Student: The target is uroporphyrin-III methyltransferase: MIIHCKRAYEAASAGDGQRFLVDRLWPRGVSREQLQAQWLKDVAPSTELRQWFDHRAERWDAFRQRYQQELAAHPQLLAPLRDALDAGPVTLVYGARDTEHNQAVALREYLLSHPRRTP

The starting antibody Fv, numbered sequentially along each chain, is: VH: QVQLVQSGAEVKKPGSSVKVSCKASGYTFANHYTHWVRQAPGQGLEWMGEIFLYYDETDYNQRFKGRVTITADESTSTAYMELSSLRSEDTAVYYCARDEPGMSLALDIWGQGTLVTVSS VL: DIVMTQTPLSLSVTPGQPASISCRSSQSVIRKLGSNSLHWYLQKPGQSPQLLIYEGSKRFSGVPDRFSGSGSGTDFTLKISRVEAEDVGVYYCMQGKEDPFTFGQGTKLEIK

Structure prediction before any mutation:
């Protein structure tokens, strides 16, 4: 099971598999043709959580915990991602500049630790 | 349905201010940039500035710096443009327009326009 | 500022005949990932502008296929394959590459 995280401003590549934008905002100035991703805005962190986090690295641990609670409360929203992962690689596309502390990294972590089937 | 509805025409004296409203419906207002564009009688289109409510970001055409203020209110889904120190050259139709995500800043929906006449 | 120059500024066309409008920018309007931030609008008499073509060549929803756009970078063309009476108005190109966003001077299309 392969899950990549890639900034919206990096070009898509053949190894990306199915691409999903996991952001409530569309990355400004990126055309739909260039992004090549299904927009899953409801999977992204709530507006309130994103604004509270505000890319502050010291808030990363709290952000991860709160975002995982949001994902756990609405498991049906993950269906497109889980279906895509059954078919091959997936790339989670995000807009943030911080490549290590963003919602795509947290979502990848959640999906890997909560597979569709119990081990 | 998606639309932008603007406030009515205004007649103003030189030196005063005008505030034009632009009410959005049919979409999530905070997730789109709203732009202001004006058109003097018989003239072309001139971009005035933009607002993005999600981050409370504004940007202005430097030609209007110091005279234009763009604001918005999410609770009413309404953008506002205020132009101060009015001159006769500010007589124009003022439009609001939204840019559509994923279309490289194309303005897909426009308000009906608001005529502002500045005369003594 | 990016200067947008349209030619011609006025065009008189017999119904059913083609029309072509040029837009040239003083700098490239290609954004980082390669899309052209160049858009065409029609302002019919007494109306607000309406989007026709975005990103240089893509027709907006509901726009008839007799409208087409081409070009990249600095030189763009709007074509109408068969002009109809409802196409009368002023055509504007616009760049959204960088602030301030700017429009061409407009091209007035009239029916002969």
């Amino acid at each position: 099971m392969i899950i990549h995280c890639k900034r919206a401003y990096e070009a898509a590549s053949a190894g990306d598999g199915q691409r999903f934008l996991v952001d409530r905002l569309w990355p400004r100035g990126v055309s739909r043709e260039q992004l090549q991703a299904q927009w899953l805005k409801d999977v992204a962190p709530s507006t309130e959580l994103r604004q509270w986090f505000d890319h502050r690295a010291e808030r990363w641990d709290a952000f991860r915990q709160r975002y995982q609670q949001e994902l756990a409360a609405h498991p049906q929203l993950l269906a497109p991602l889980r279906d895509a992962l059954d078919a091959g690689p997936v790339t989670l596309v995000y807009g943030a500049r911080d490549t290590e502390h963003n919602q795509a990294v947290a979502l990848r972590e959640y999906l890997l630790s909560h597979p569709r089937r119990t081990p | 349905q998606v639309q932008l509805v603007q406030s009515g025409a205004e007649v103003k004296k030189p030196g005063s201010s005008v505030k034009v409203s632009c009410k959005a419906s049919g979409y999530t207002f905070a997730n789109h940039y709203t732009h202001w564009v004006r058109q003097a009688p018989g003239q072309g289109l001139e971009w005035m500035g933009e607002i993005f409510l999600y981050y409370d970001e504004t940007d202005y055409n430097q030609r209007f710096k110091g005279r234009v203020t763009i604001t918005a209110d999410e609770s009413t889904s309404t953008a506002y443009m205020e132009l101060s120190s009015l001159r006769s050259e500010d007589t124009a139709v003022y439009y609001c327009a939204r840019d559509e995500p994923g279309m490289s800043l194309a303005l897909d929906i426009w308000g009906q326009g608001t005529l502002v006449t500045v005369s003594s | 500022d990016i200067v947008m120059t349209q030619t011609p500024l006025s065009l008189s066309v017999t119904p059913g005949q083609p029309a072509s409008i040029s837009c040239r920018s003083s700098q490239s309007v290609i954004r980082k990932l390669g899309s052209n931030s160049l858009h065409w609008y029609l302002q019919k008499p007494g109306q607000s502008p309406q989007l026709l073509i975005y990103e240089g060549s893509k027709r907006f929803s509901g726009v008839p296929d007799r409208f087409s756009g081409s070009g990249s970078g600095t030189d763009f063309t709007l074509k109408i394959s068969r002009v109809e009476a409802e196409d009368v108005g002023v055509y504007y190109c616009m760049q959204g590459k960088e602030d301030p966003f700017t429009f061409g001077q407009g091209t007035k299309l009239e029916i002969k």

Tutor: All structures and binding effects here are computed, not measured.

Student: Which direction does binding move with heavy-chain p.Tyr54Asp / light-chain p.Ser35Ile?

Tutor: Downward, in the prediction. In the parent sequence, meaning the best design so far, heavy-chain Tyr54 rests against target Leu25, while light-chain Ser35 only grazes target Gly29, Ser31 and Gln34. Aspartate is probably a poor partner for leucine, but the variant has no reliable pose, and either change could be responsible.

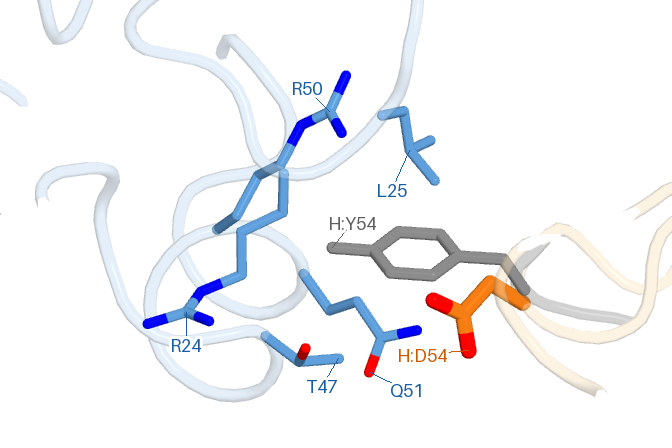
Heavy-chain p.Tyr54Asp is overlaid on the parent pose near target Arg24, Leu25 and Arg50, with the old side chain gray, the new orange and target residues blue. Here and below, any dashes link polar atoms that lie close in one sampled model; the text counts only contacts that most of the models share.

Student: Does heavy-chain p.Leu105Asn / light-chain p.Ser35Gly hurt binding?

Tutor: Yes, it hurts predicted binding. Heavy-chain Leu105, in CDR-H3, lies against target Arg28. Polar asparagine may cover that arginine less well, and glycine may loosen CDR-L1, though the new contacts are uncertain.

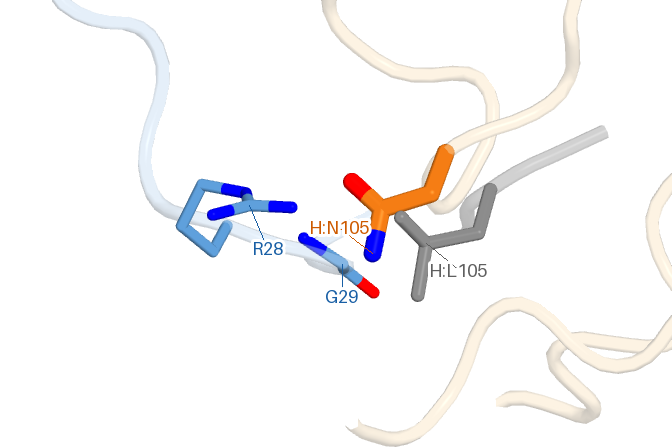
Heavy-chain p.Leu105Asn is shown beside target Arg28 and Gly29.

Student: Say whether light-chain p.Leu33Thr / p.Ser35Gly hurts or helps.

Tutor: It is predicted to hurt. Light-chain Leu33, in CDR-L1, nestles against target Tyr9, Val30 and Gln34. The shorter, more polar threonine plausibly fills that patch less well, but there is no dependable pose, and the glycine may contribute.

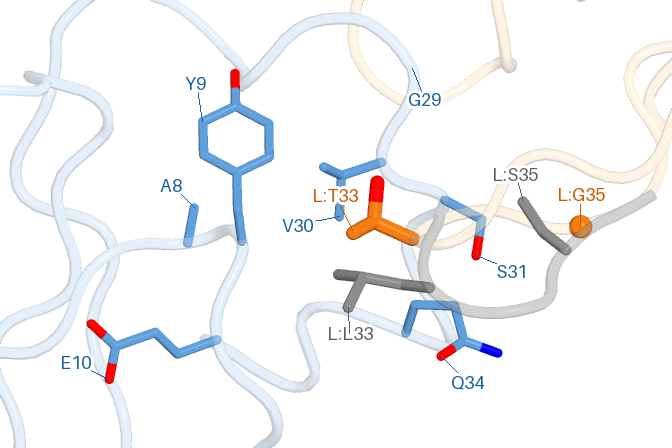
Light-chain p.Leu33Thr / p.Ser35Gly is shown near target Tyr9, Val30, Ser31 and Gln34.

Student: Good or bad for binding: heavy-chain p.Tyr33Phe / light-chain p.Leu33Ile / light-chain p.Ser35Asn?

Tutor: Very bad, as modelled. Heavy-chain Tyr33, which leans on target Arg28, loses its hydroxyl, while isoleucine alters the shape offered to target Tyr9 and Val30. The changes look conservative, but without a trustworthy pose the large drop stays unexplained.

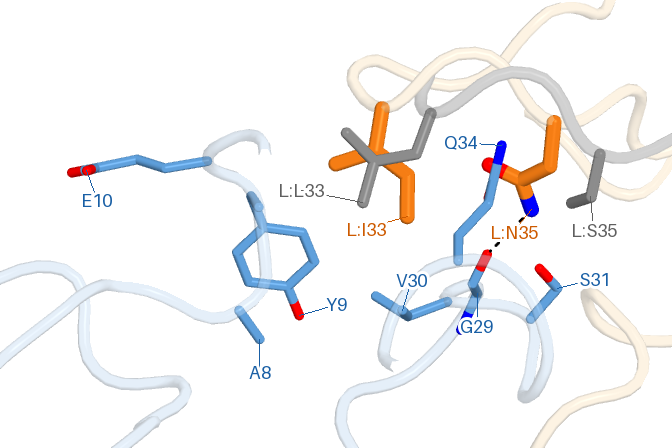
Light-chain p.Leu33Ile / p.Ser35Asn is shown near target Tyr9, Val30, Ser31 and Gln34.

Student: Predict the effect of light-chain p.Arg31Lys on complex formation.

Tutor: It is predicted to be strongly disfavoured. Light-chain Arg31 sits against target Gly29 and hydrogen-bonds to its backbone. Lysine keeps the charge, so positive charge alone seems insufficient here. The variant cannot be placed reliably enough to say more.

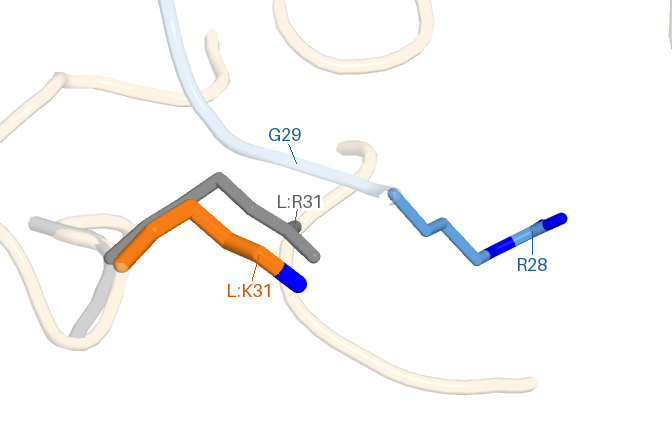
Light-chain p.Arg31Lys is shown beside target Arg28 and Gly29.

Student: Does heavy-chain p.Tyr33Lys / light-chain p.Gly34Arg / light-chain p.Phe101Asn compromise binding relative to the parent sequence?

Tutor: Yes, predicted binding suffers badly. Lysine replaces the ring against target Arg28, where it may be repelled. Light-chain Gly34 and Phe101 only brush target Gln34 and Arg28, respectively, but with the new pose unresolved, their replacements may share the blame.

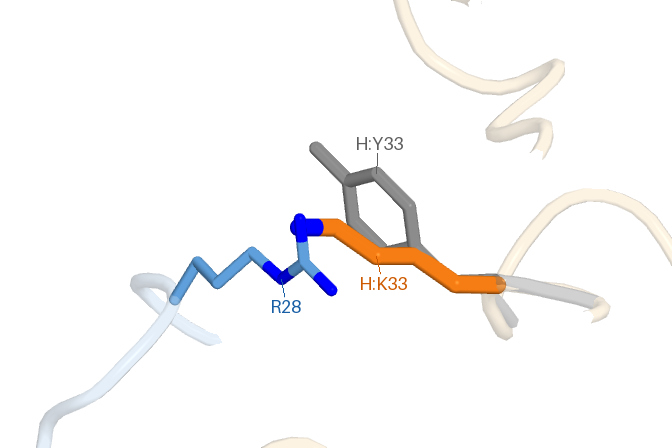
Heavy-chain p.Tyr33Lys is overlaid on the parent pose beside target Arg28.

Student: Which way does binding move with heavy-chain p.Asn31Glu?

Tutor: Sharply upward, in the prediction, and this variant becomes the parent sequence. Heavy-chain Asn31, in CDR-H1, touches target Leu25. Glutamate keeps that contact and adds a salt bridge to target Lys41. This is the only change, so it earns the credit, probably through its longer reach and negative charge.

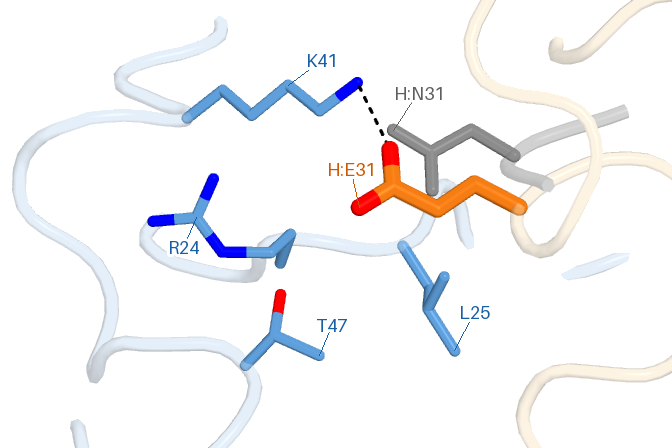
Heavy-chain p.Asn31Glu is shown with target Arg24, Leu25 and Lys41.

Student: Does heavy-chain p.Gly102Ile / heavy-chain p.Ser104Leu / light-chain p.Ser35Asp hurt binding?

Tutor: Yes, it is expected to hurt greatly. Heavy-chain Gly102 makes a backbone-to-backbone hydrogen bond with target Arg32; isoleucine instead presses against target Trp26 and Arg32. Replacing the two marginal serines adds contacts: heavy-chain Leu104 meets target Gly29, Val30 and Ser31, and light-chain Asp35 hydrogen-bonds to that Ser31. Yet heavy-chain Pro101 and His35 lose hydrogen bonds to target Arg32 and Arg28, respectively. The extra packing apparently cannot compensate.

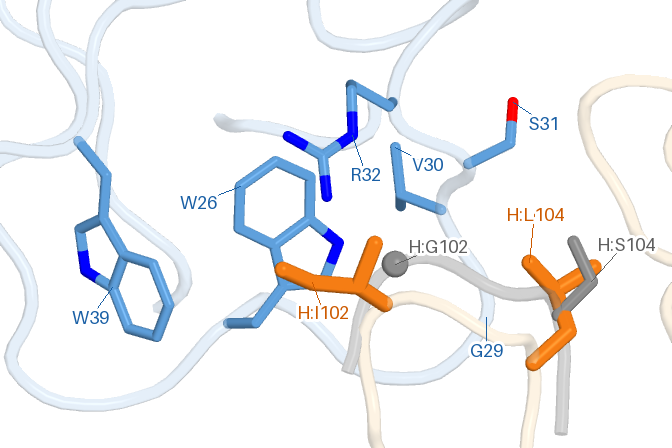
Heavy-chain p.Gly102Ile / p.Ser104Leu is shown with target Trp26, Gly29, Val30, Ser31 and Arg32.

Student: Say whether heavy-chain p.Tyr55Asp / heavy-chain p.Asp99Glu / light-chain p.Arg31Leu hurts or helps.

Tutor: It helps predicted binding, and all three changes carry forward. Heavy-chain position 55 trades packing against target Leu25 and Arg50 for a salt bridge with that arginine. Heavy-chain Glu99 keeps the bridge to target Arg28, although heavy-chain His35 loses its hydrogen bond there. Light-chain Leu31 still covers target Gly29 without bonding to its backbone, so that bond seems dispensable here. No single change can take the credit.

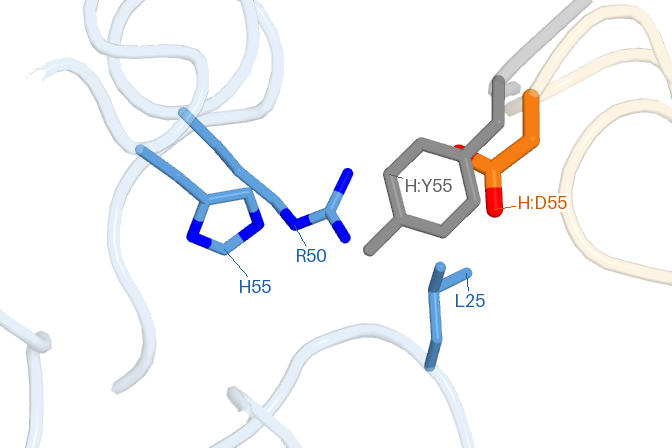
Heavy-chain p.Tyr55Asp is shown near target Leu25 and Arg50.

Student: Good or bad for binding: heavy-chain p.Asp55Tyr?

Tutor: Neither; predicted binding is about the same, and the parent sequence keeps aspartate. Tyrosine gives up the salt bridge to target Arg50 and regains contact with target Leu25, apparently an even exchange. That suggests the preceding gain owes more to one or both of the other changes.

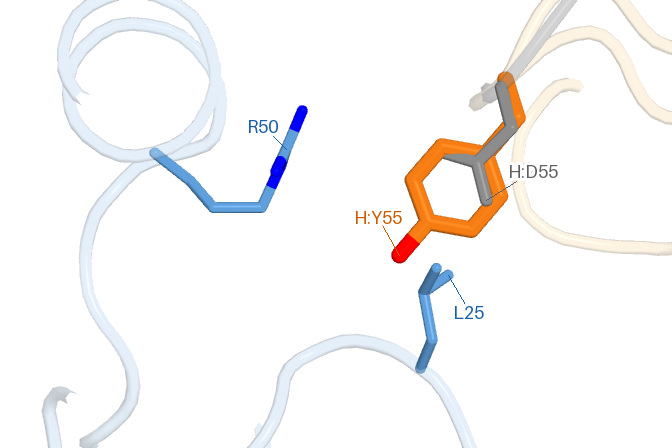
Heavy-chain p.Asp55Tyr is shown near target Leu25 and Arg50.

Student: Predict the effect of heavy-chain p.Glu99Trp / light-chain p.Leu31Asn / light-chain p.Gly34Tyr on complex formation.

Tutor: It is predicted to be heavily disfavoured. Tryptophan lies against target Trp26 and Arg28 but forfeits the salt bridge. Light-chain Asn31 swaps packing at target Gly29 for a hydrogen bond to its backbone, and light-chain position 34 stays peripheral. Some contacts form elsewhere, while heavy-chain Glu31 slips off target Leu25. Putting bulk in place of an acid beside target Arg28 is a likely cause, though not an isolated one.

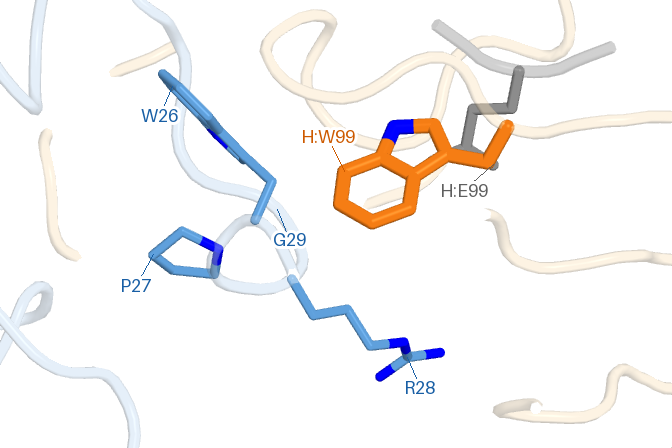
Heavy-chain p.Glu99Trp is shown with target Trp26, Pro27, Arg28 and Gly29.

Student: Does heavy-chain p.Phe52Leu / light-chain p.Lys32Val compromise binding relative to the parent sequence?

Tutor: No, it is a predicted improvement, and both changes are kept. Heavy-chain Leu52 only skims target Leu25, where phenylalanine sits snugly. Light-chain Val32 grazes target Tyr9 and Gly29, whereas lysine has no consistent contact. The benefit may be indirect, since heavy-chain Tyr54 gains contact with target Arg24, and light-chain Leu33 with target Gln34.

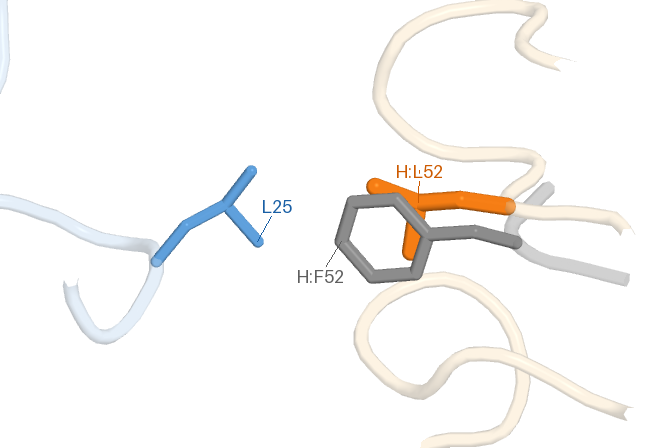
Heavy-chain p.Phe52Leu is shown beside target Leu25.

Student: Which direction does binding move with heavy-chain p.Tyr54Gly / light-chain p.Gly34Thr / light-chain p.Lys58Asn?

Tutor: Downward, as computed. Heavy-chain Tyr54 spans target Arg24, Leu25, Thr47 and Arg50; glycine retains only the backbone hydrogen bond to target Gln51. Light-chain Asn58 lacks lysine's salt bridge to target Glu33, and light-chain Thr34 remains marginal. Despite new CDR-L1 contacts, light-chain Leu33 leaves target Tyr9 and Val30, and heavy-chain Glu31 loses a bridge that the parent sequence makes to target Arg24. Several losses probably add up.

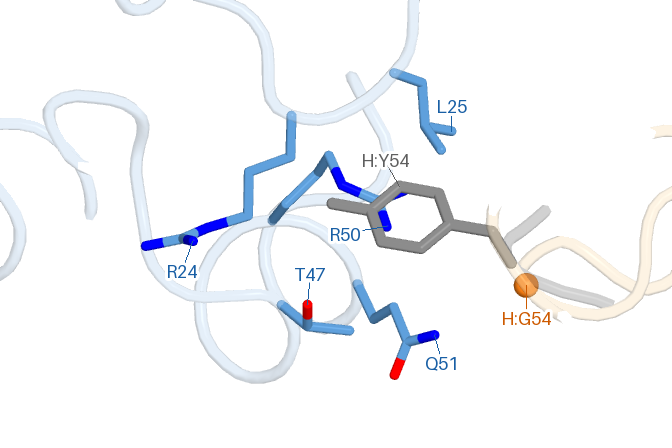
Heavy-chain p.Tyr54Gly is shown with target Arg24, Leu25, Thr47, Arg50 and Gln51.

Student: Does heavy-chain p.Tyr33Ser / p.Glu99Gln hurt binding?

Tutor: Yes, it hurts modelled binding. The ring contact and the salt bridge with target Arg28 both dwindle to a faint touch. Light-chain Asp99 picks up a bridge to that arginine, but this seemingly does not make up for the pair.

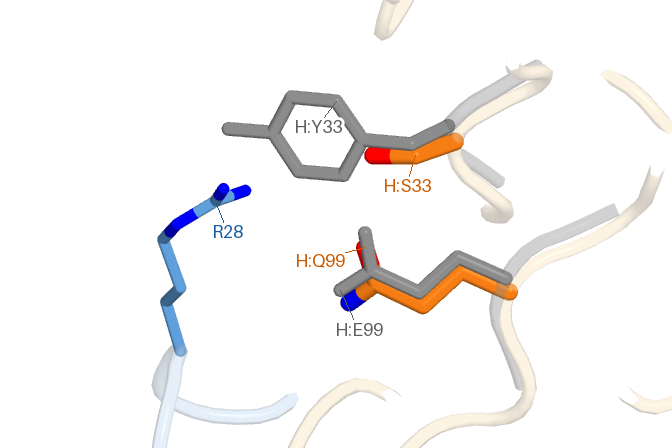
Heavy-chain p.Tyr33Ser / p.Glu99Gln is shown beside target Arg28.

Student: Say whether light-chain p.Leu33Lys hurts or helps.

Tutor: It is predicted to hurt. Lysine still reaches target Tyr9 and Val30 and keeps the backbone hydrogen bond to target Gln34, but no longer packs against that glutamine. Heavy-chain Glu31 also loses its bridge to target Arg24. A like-charge pairing of light-chain Glu55 with target Glu33 disappears, yet leucine's nonpolar shape appears to suit this patch better.

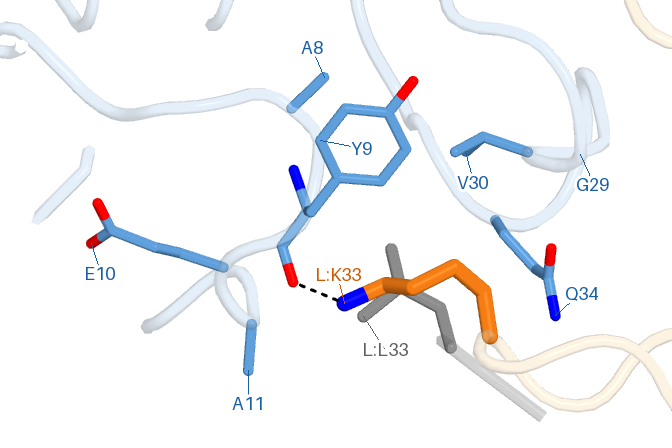
Light-chain p.Leu33Lys is shown near target Tyr9, Val30 and Gln34.

Student: Which design ranks best overall?

Tutor: The one with heavy-chain p.Asn31Glu / p.Phe52Leu / p.Tyr55Asp / p.Asp99Glu and light-chain p.Arg31Leu / p.Lys32Val. Its interface is confidently modelled, and its predicted binding is far better than the starting design's.

Its sequence is: VH: QVQLVQSGAEVKKPGSSVKVSCKASGYTFAEHYTHWVRQAPGQGLEWMGEILLYDDETDYNQRFKGRVTITADESTSTAYMELSSLRSEDTAVYYCAREEPGMSLALDIWGQGTLVTVSS VL: DIVMTQTPLSLSVTPGQPASISCRSSQSVILVLGSNSLHWYLQKPGQSPQLLIYEGSKRFSGVPDRFSGSGSGTDFTLKISRVEAEDVGVYYCMQGKEDPFTFGQGTKLEIK

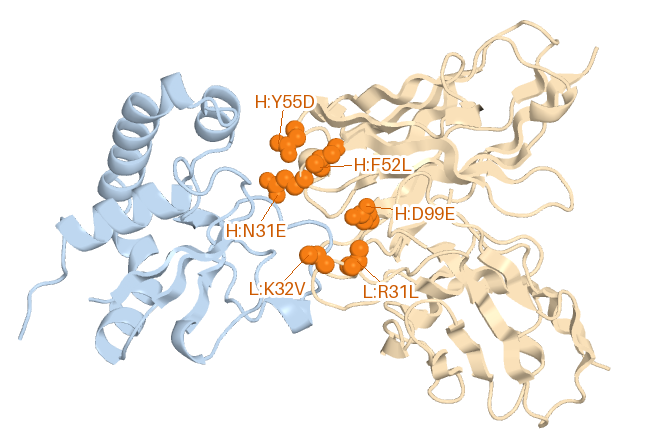
The whole final complex is shown with the target pale blue, the binder pale orange and the side chains that differ from the start as orange spheres.

Student: What does this target want from a binder?

Tutor: The predictions favour acids facing its basic residues. The clearest case is heavy-chain Glu31, bridging target Arg24 and Lys41. Target Arg28 is held by heavy-chain Glu50 and Glu99, with heavy-chain Tyr33 and Leu105 alongside. Heavy-chain position 55 accepts either aspartate or tyrosine.

They also favour an aromatic ring at heavy-chain position 54, and heavy-chain Pro101 and Gly102 for backbone bonds to target Arg32. On the light chain, they favour Leu31 over target Gly29, Leu33 against target Tyr9 and Val30, and Lys58 opposite target Glu33. Most of these preferences are inferred from contacts or combined changes, so they remain tentative.

The predictions argue against lysine at light-chain position 31 or 33 and, less directly, against crowding CDR-H3 with bulky side chains or stripping target Arg28 of its partners.